# Designing a minibinder against a Telluria group DUF2622 domain-containing protein

Target sequence: MVNYIIHVSYAQPAADTLARLSDELHKYQVGSGIKAEDGRGYVLPAGSYVYHGKETINEVRDAIFRIADEIQHGGVKILVTEVTTASWTGLEELPALPDQAHQQPA

Starting binder, 90 residues: QSLFESLLKNPKFGKLFEAFEKYYEKYGPSSEALASLQFRLVILLTALEKADDEEARKEIIERGAERFKEDFSDGIAAEKFSKVFKKLNQ

Folding the sequences together gives this model.
Amino acid sequence: MVNYIIHVSYAQPAADTLARLSDELHKYQVGSGIKAEDGRGYVLPAGSYVYHGKETINEVRDAIFRIADEIQHGGVKILVTEVTTASWTGLEELPALPDQAHQQPA
Amino acid sequence: QSLFESLLKNPKFGKLFEAFEKYYEKYGPSSEALASLQFRLVILLTALEKADDEEARKEIIERGAERFKEDFSDGIAAEKFSKVFKKLNQ
């Protein structure tokens, strides 16, 4: 199992494009939250997501691209990073989030 | 309409999803594996769409069969599912 952080943007997004993408990805359990060691969850910046799975980084990238391009065709930009450690500051806290990547808050 | 819902209109993919639901319901993987099933199917279908020859397709199907088989705690159910999976993707 591998922890991925996924970053998606569009060259010219419509006003609702990222919200629609997030709604669709959440149906696939590609979440917007990251979990700290103390169990508290935090909201990733807009366009950022997490996936915990056994697929390769290229397979994840290609699937995310297919979904994002279906939401709005053209100008999709994707970065997928395999992560062991992440650090953050300034993120909004969420209610407890089960089965999210475990990371340290700032 | 979601991408996954559009894919279910294809009879081959609808049968594949029914096979997943049948074996997952009866022989149950973890709740995390079941919750992520839709995305993992999109990953598989995306890879199959990009395959440029029969050998690439065969490798994707074999790799998929092994990955999904690991979701089952019962080895007999895992093998039966693997055979159904490969047959539906021929």

The site on the target combines a hydrophobic patch (Tyr28, Val30, Tyr51, Ala63, Ile64, Ile67) with charged residues, including Lys54, Glu55, Glu59, Asp62 and Arg66. The binder lays helix 3 across the patch, while helix 1 adds packing and helix 4 supplies salt bridges. Binding was never measured; all structures and outcomes here come from computational prediction.

Each variant mutates the current lead, the best binder so far, beginning with the starting design.

## 1. Ser2Thr/Leu3Met/Ala47Gln

What happens when two mutations near the binder's N-terminus accompany one in helix 3?

Prediction: The variant is a far poorer predicted binder. Originally, binder Ser2 grazes target Glu24 and Tyr28, binder Leu3 rests against target Arg66 and Ile67, and binder Ala47 has no steady partner. The variant cannot be placed reliably, so its contacts cannot identify the cause.

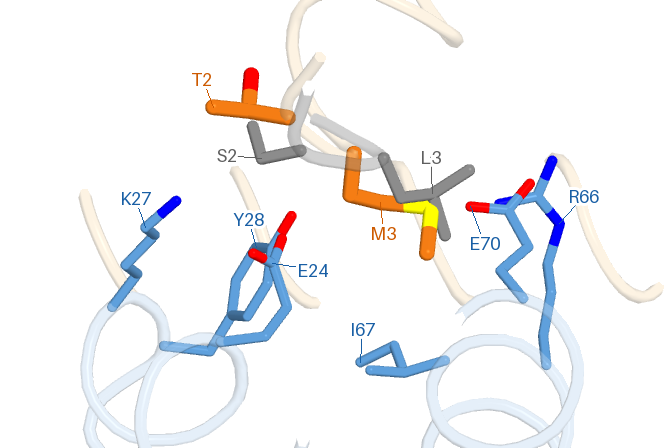
Leu3Met and Ser2Thr near target Glu24, Tyr28, Arg66 and Ile67, with old side chains gray, new ones orange and target residues blue. Only one of the repeated predictions is pictured each time, with dashes for its possible hydrogen bonds; the description keeps to bonds found in a majority of the models.

## 2. Ser2Thr/Gly64Lys/Arg67Asn

Does it matter where helix 4 carries its positive charge?

Prediction: This is an about equally good predicted binder, and the current lead stays. Arg67Asn gives up a salt bridge to target Glu59, but binder Lys64 forms one, plausibly compensating. Binder Thr2 only brushes the target.

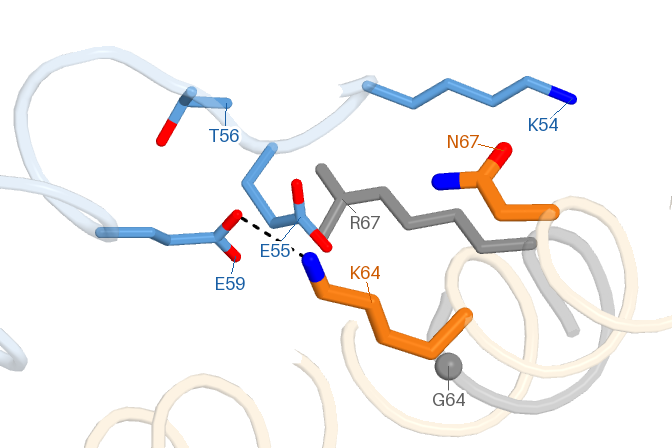
Arg67Asn and Gly64Lys beside target Lys54, Glu55 and Glu59.

## 3. Phe4Ile/Ile43Asp/Asp71Asn

How does the interface respond to gaining an acid on helix 3 while losing one on helix 4, along with an aromatic ring?

Prediction: A much poorer predicted binder results, with no dependable docking. Binder Ile43 normally lies against target Glu55, Glu59 and Ala63, where aspartate would probably be repelled. The other mutations also endanger packing on target Tyr28 and a salt bridge to target Lys54.

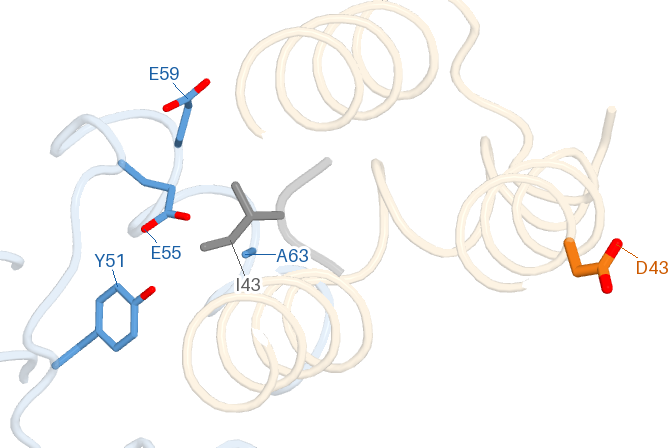
Ile43Asp, overlaid on the earlier design's pose, near target Glu55, Glu59 and Ala63.

## 4. Phe4Leu/Gln38Arg/Phe39Tyr

What if the side chains around target Tyr28 change together?

Prediction: The design becomes a far poorer predicted binder. Binder Phe39 ordinarily reaches across the hydrophobic patch, and adding a hydroxyl may bury a polar group without a partner. With no trustworthy pose and two accompanying mutations, that remains an inference.

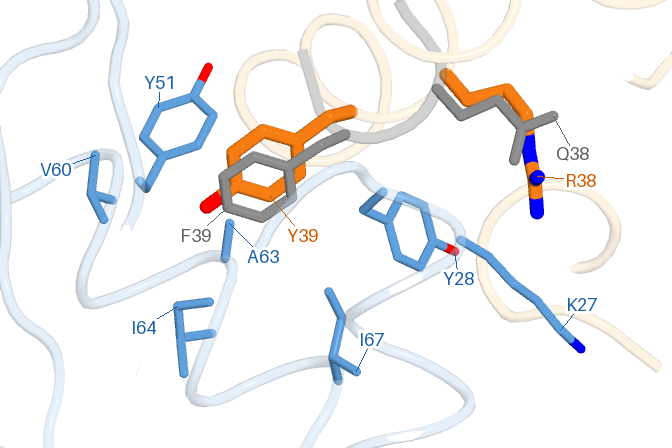
Phe39Tyr and Gln38Arg with target Tyr28, Tyr51, Ile64 and Ile67.

## 5. Leu7Ala/Phe39Leu

What do smaller, still hydrophobic side chains do here?

Prediction: They give a much poorer predicted binder, whose position on the target is uncertain. Binder Leu7 only skims target Arg66 in the current lead, so suspicion falls on Phe39Leu: leucine probably cannot fill the space the ring occupies.

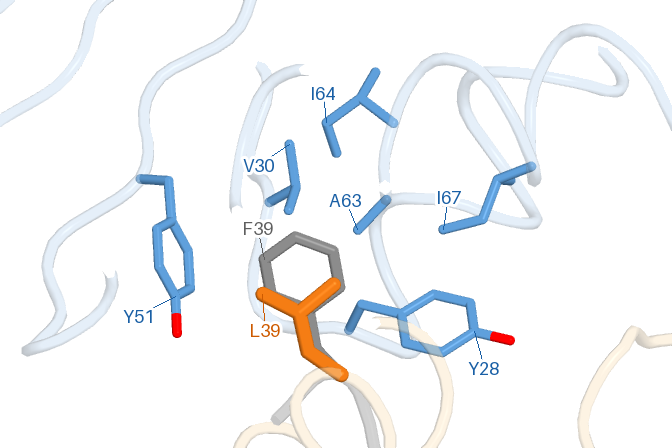
Phe39Leu among target Tyr28, Val30, Tyr51 and Ile67.

## 6. Phe39Lys/Ile43Val/Glu49Lys

How does helix 3 fare with two new lysines and a valine?

Prediction: This variant is a far poorer predicted binder and finds no convincing pose. Phe39Lys would put charge into the hydrophobic patch, Ile43Val trims a packing side chain, and Glu49Lys replaces the salt bridge to target Arg66 with likely repulsion. Any could contribute.

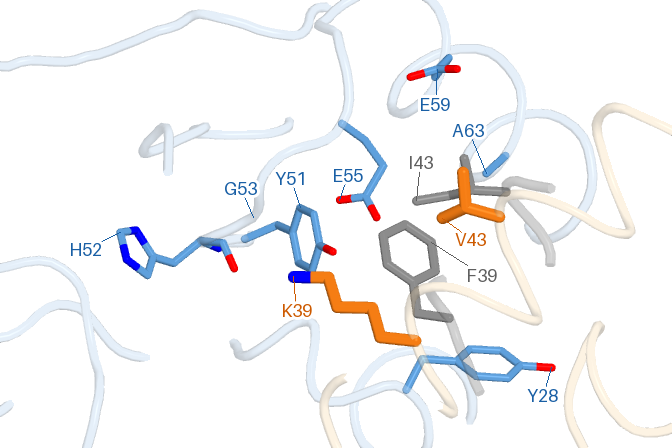
Phe39Lys and Ile43Val, overlaid on the earlier pose, near target Tyr28, Tyr51 and Glu55.

## 7. Thr46Val/Lys80Arg

What follows from swapping a hydroxyl for a methyl on helix 3, and one base for another on helix 5?

Prediction: The result is a better predicted binder and becomes the current lead. Binder Val46 keeps threonine's contacts with target Asp62 and Arg66 and adds target Ala63, although binder Lys50 loses its salt bridge to target Asp62. Binder position 80 has no steady contact before or after, making nonpolar packing the likelier explanation.

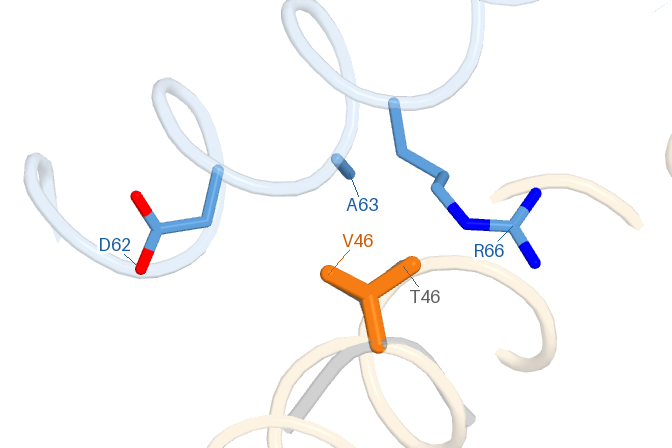
Thr46Val against target Asp62, Ala63 and Arg66.

## 8. Ser2Thr/Ser36Ile/Ala47Gln

What comes of enlarging small residues that make little contact?

Prediction: Together they make a much poorer predicted binder. Binder Thr2 now rests on target Glu24 and binder Gln47 on target Glu59, while binder Ile36, like the serine before it, hardly reaches target Gln29. These contacts do not explain the decline.

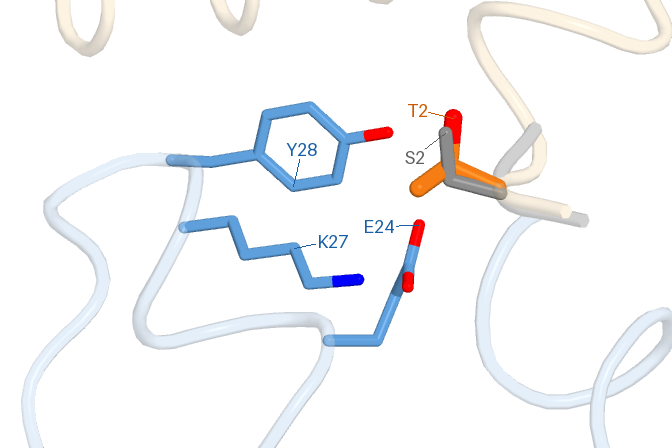
Ser2Thr beside target Glu24, Lys27 and Tyr28.

## 9. Leu3Met/Arg67Asn/Glu70Asp

How does methionine on helix 1 combine with shorter side chains on helix 4?

Prediction: The combination is a poorer predicted binder. Leu3Met adds contact with target Glu70, and the binder's new Asp70 preserves the salt bridge to target Lys54. Arg67Asn, however, trades its bridge to target Glu59 for packing on target Lys54, which may matter without the replacement charge of variant 2.

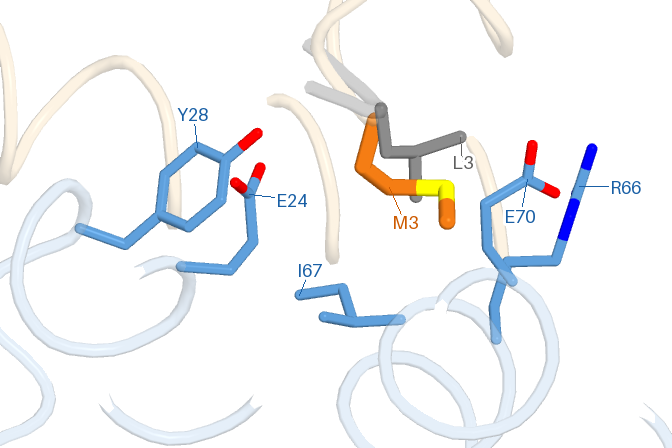
Leu3Met near target Arg66, Ile67 and Glu70.

## 10. Phe39Met/Val46Trp/Arg63His

What if aromatic bulk moves along helix 3 while helix 4 gains a histidine?

Prediction: A far poorer predicted binder emerges, without a reliable pose. Methionine lacks the flat ring of binder Phe39, tryptophan may be too large for valine's place against target Ala63, and mostly neutral histidine is unlikely to keep the salt bridge to target Glu59.

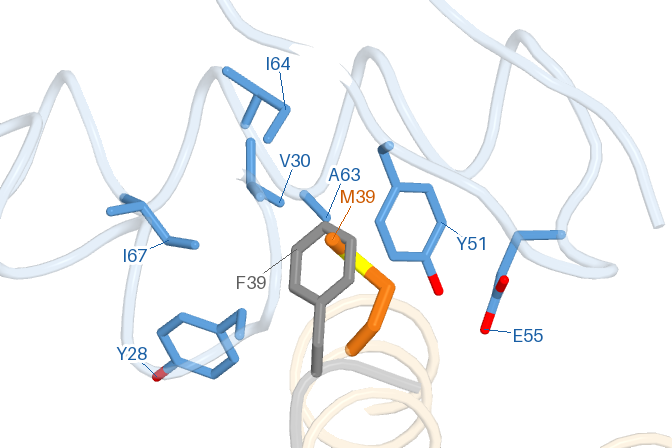
Phe39Met among target Tyr28, Val30, Tyr51 and Ile64.

## 11. Phe4Tyr/Phe39Val/Arg40Glu

What is the effect of replacing both interface phenylalanines and reversing a charge?

Prediction: This is a much poorer predicted binder, and its placement is unresolved. Valine probably underfills the hydrophobic patch, while Arg40Glu sets an acid beside its former salt-bridge partner, target Glu55. The effect of Phe4Tyr at target Tyr28 cannot be separated out.

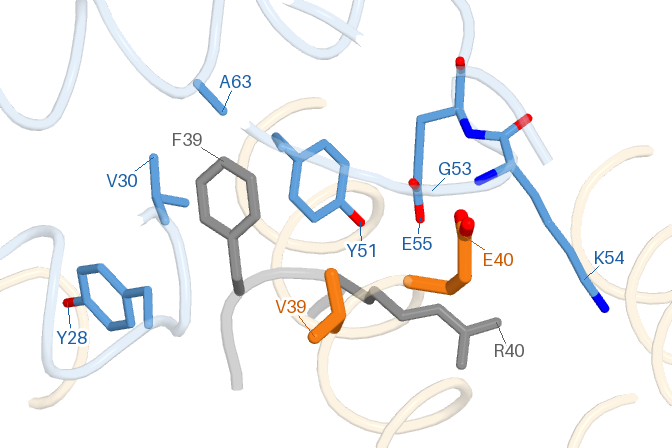
Phe39Val and Arg40Glu, overlaid on the earlier pose, near target Tyr28, Tyr51 and Glu55.

## 12. Leu3Met/Ala35Gly

How does the helix 1 methionine fare alongside a glycine in helix 3?

Prediction: The pair yields a poorer predicted binder. Binder Met3 retains leucine's contacts and adds target Glu70. Ala35Gly loosens contact with target Gln29, though binder Glu32 now packs there. These mixed changes offer no clear cause.

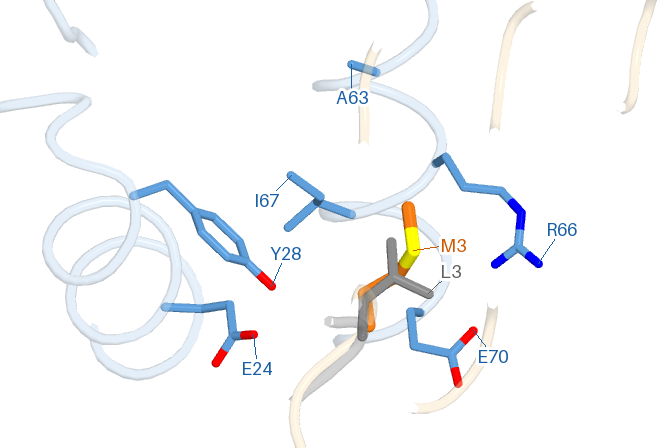
Leu3Met with target Glu24, Arg66, Ile67 and Glu70.

## 13. Ser6Lys/Ala35Gly/Lys50Leu

What if that glycine comes with one lysine added and another removed?

Prediction: This variant is a better predicted binder, and all three mutations carry forward. Binder Lys6 forms a salt bridge to target Glu70 where serine had no steady contact, a plausible source of the gain. Binder Leu50 maintains packing on target Asp62, Ala35Gly again loosens contact with target Gln29, and binder Arg40 loses its bridge to target Glu55. Glycine is evidently tolerated here, though not shown to help.

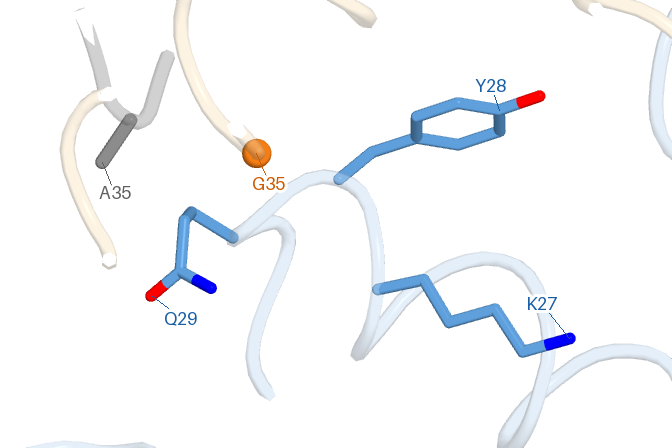
Ala35Gly beside target Lys27, Tyr28 and Gln29.

## 14. Glu32His/Ile43Ser

What do a histidine and a serine bring to helix 3?

Prediction: They make a far poorer predicted binder. Glu32His adds a hydrogen bond to target Gln29, but binder Ser43 scarcely reaches target Glu55, Glu59 and Ala63, which isoleucine covers. The pose shifts and binder Val46 loses target Ala63, suggesting that the isoleucine helps seat the helix.

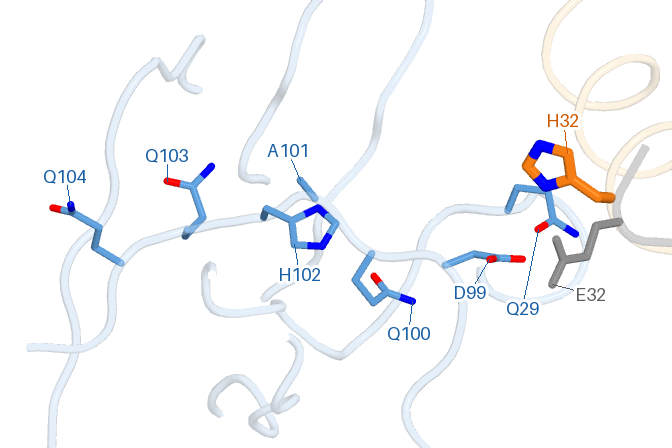
Glu32His near target Gln29 and Gln103.

## 15. Glu32Pro/Arg40Asn/Glu49Lys

What happens when charges change along the length of helix 3?

Prediction: The outcome is a much poorer predicted binder with no credible docking. As in variant 6, Glu49Lys removes the acid paired with target Arg66. Proline may also disturb the helix near target Gln29, whereas binder Arg40 has only glancing contacts to lose.

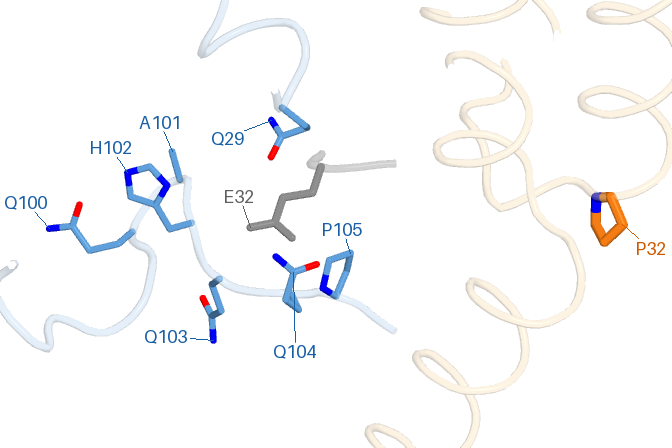
Glu32Pro, overlaid on the earlier pose, near target Gln29 and Gln103.

## 16. Leu3Phe/Gln38Leu/Glu70Met

How does the target receive a more hydrophobic binder surface?

Prediction: This design is a far poorer predicted binder and cannot be positioned with confidence. Phenylalanine may crowd leucine's place against target Arg66 and Ile67, Gln38Leu alters a contact with target Tyr28, and Glu70Met removes a charge paired with target Lys54. Their separate effects are unknown.

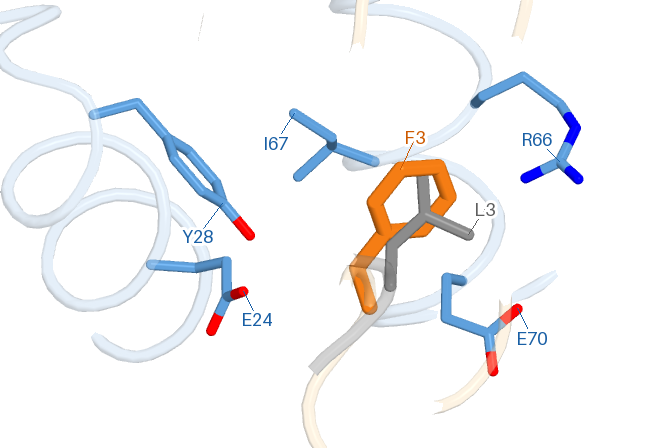
Leu3Phe near target Tyr28, Arg66 and Ile67.

## 17. Ser2Thr/Gly28Lys/Ala47Gln

What do Ser2Thr and Ala47Gln do in the current lead, together with a loop lysine?

Prediction: The variant is a better predicted binder and takes over as the current lead. Binder Thr2 settles against target Glu24, which serine only grazes. Unlike alanine, binder Gln47 reaches target Glu59 and hydrogen-bonds to target Asp62, while binder Lys28 has no steady partner.

Variants 1 and 8 also contain Ser2Thr and Ala47Gln, so context matters. The hydrogen bond is absent in variant 8 and may contribute here, but no variant isolates it.

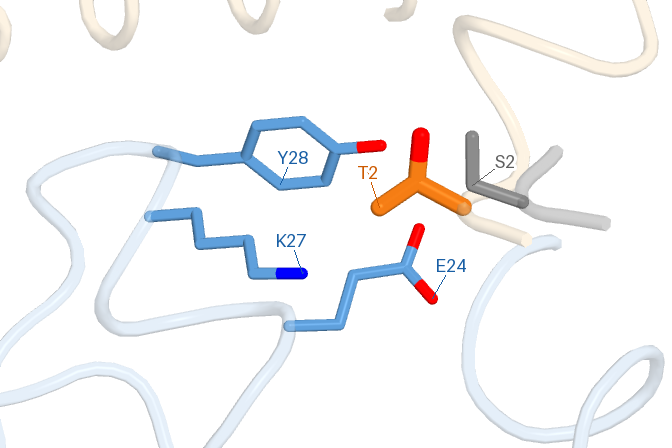
Ser2Thr with target Glu24, Lys27 and Tyr28.

## 18. Leu3Met/Arg67Asn

How do these two mutations behave without the Glu70Asp of variant 9?

Prediction: They produce a poorer predicted binder. Binder Met3 adds a backbone hydrogen bond to target Tyr28, but Arg67Asn exchanges packing on target Glu55 and the bridge to target Glu59 for contact with target Lys54. The unreplaced bridge is a plausible cause, although every variant containing Leu3Met also falls behind.

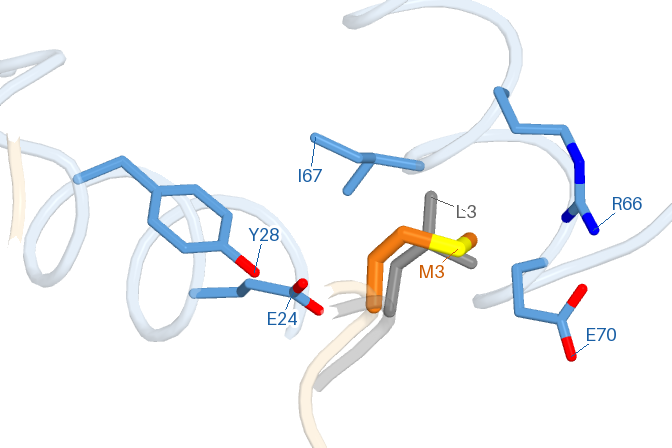
Leu3Met beside target Glu24, Tyr28, Arg66 and Ile67.

## 19. Thr2Glu/Ile43Glu

What do two added glutamates do at this interface?

Prediction: A far poorer predicted binder results, with no dependable pose. In the current lead, binder Thr2 touches target Glu24 and binder Ile43 touches target Glu55 and Glu59. Both new acids would therefore face acids, making repulsion a likely explanation.

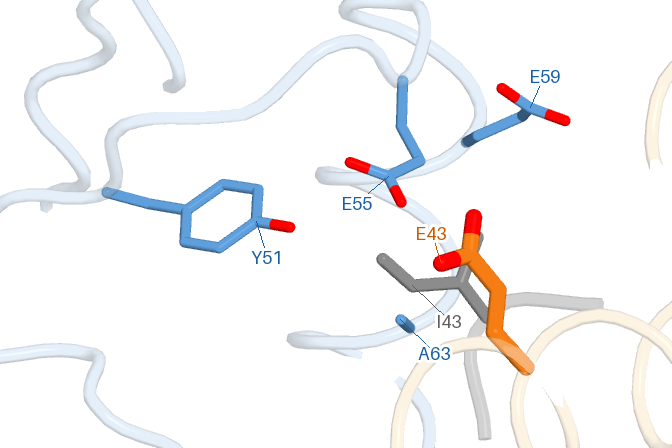
Ile43Glu, overlaid on the earlier pose, near target Glu55, Glu59 and Ala63.

## What does this target want from a binder?

The best design is variant 17, a far better predicted binder than the start. It carries Ser2Thr/Ser6Lys/Gly28Lys/Ala35Gly/Thr46Val/Ala47Gln/Lys50Leu/Lys80Arg, and its interface is modelled with confidence.

Final sequence: QTLFEKLLKNPKFGKLFEAFEKYYEKYKPSSEALGSLQFRLVILLVQLELADDEEARKEIIERGAERFKEDFSDGIAAERFSKVFKKLNQ

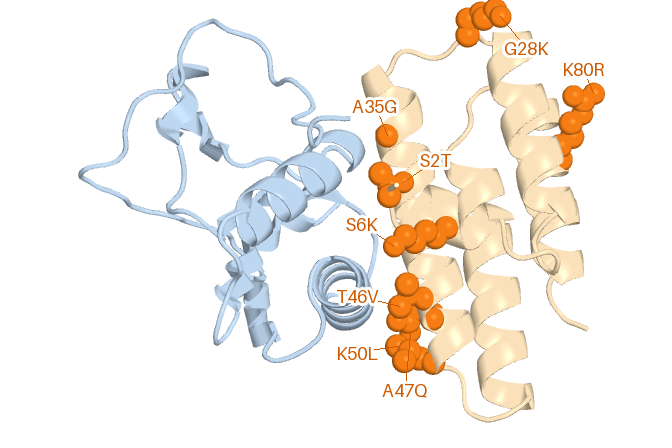
The whole final complex, with the target pale blue, the binder pale orange and side chains that differ from the start as orange spheres.

The predictions favor a nonpolar core on binder helix 3: phenylalanine at position 39 in the target's hydrophobic patch, with isoleucine at 43 and compact valine at 46 over target Ala63. Every variant replacing binder Phe39 or Ile43 is a far poorer predicted binder, though each carries other mutations too. On helix 1, they favor keeping binder Leu3 against target Arg66 and Ile67, and binder Phe4 against target Tyr28.

Around that core, they favor complementary charges. Binder Lys6 pairs with target Glu70, binder Glu49 with target Arg66, binder Arg63 and Arg67 with target Glu59, and binder Glu70 and Asp71 with target Lys54. Binder Gln47 can add a hydrogen bond to target Asp62, depending on the surrounding sequence.

The predictions argue against replacing the ring at binder position 39, putting small polar or acidic residues at 43, adding aromatic bulk at 3 or 46, reversing the charge at 49, or removing a salt bridge to target Glu59 without supplying another.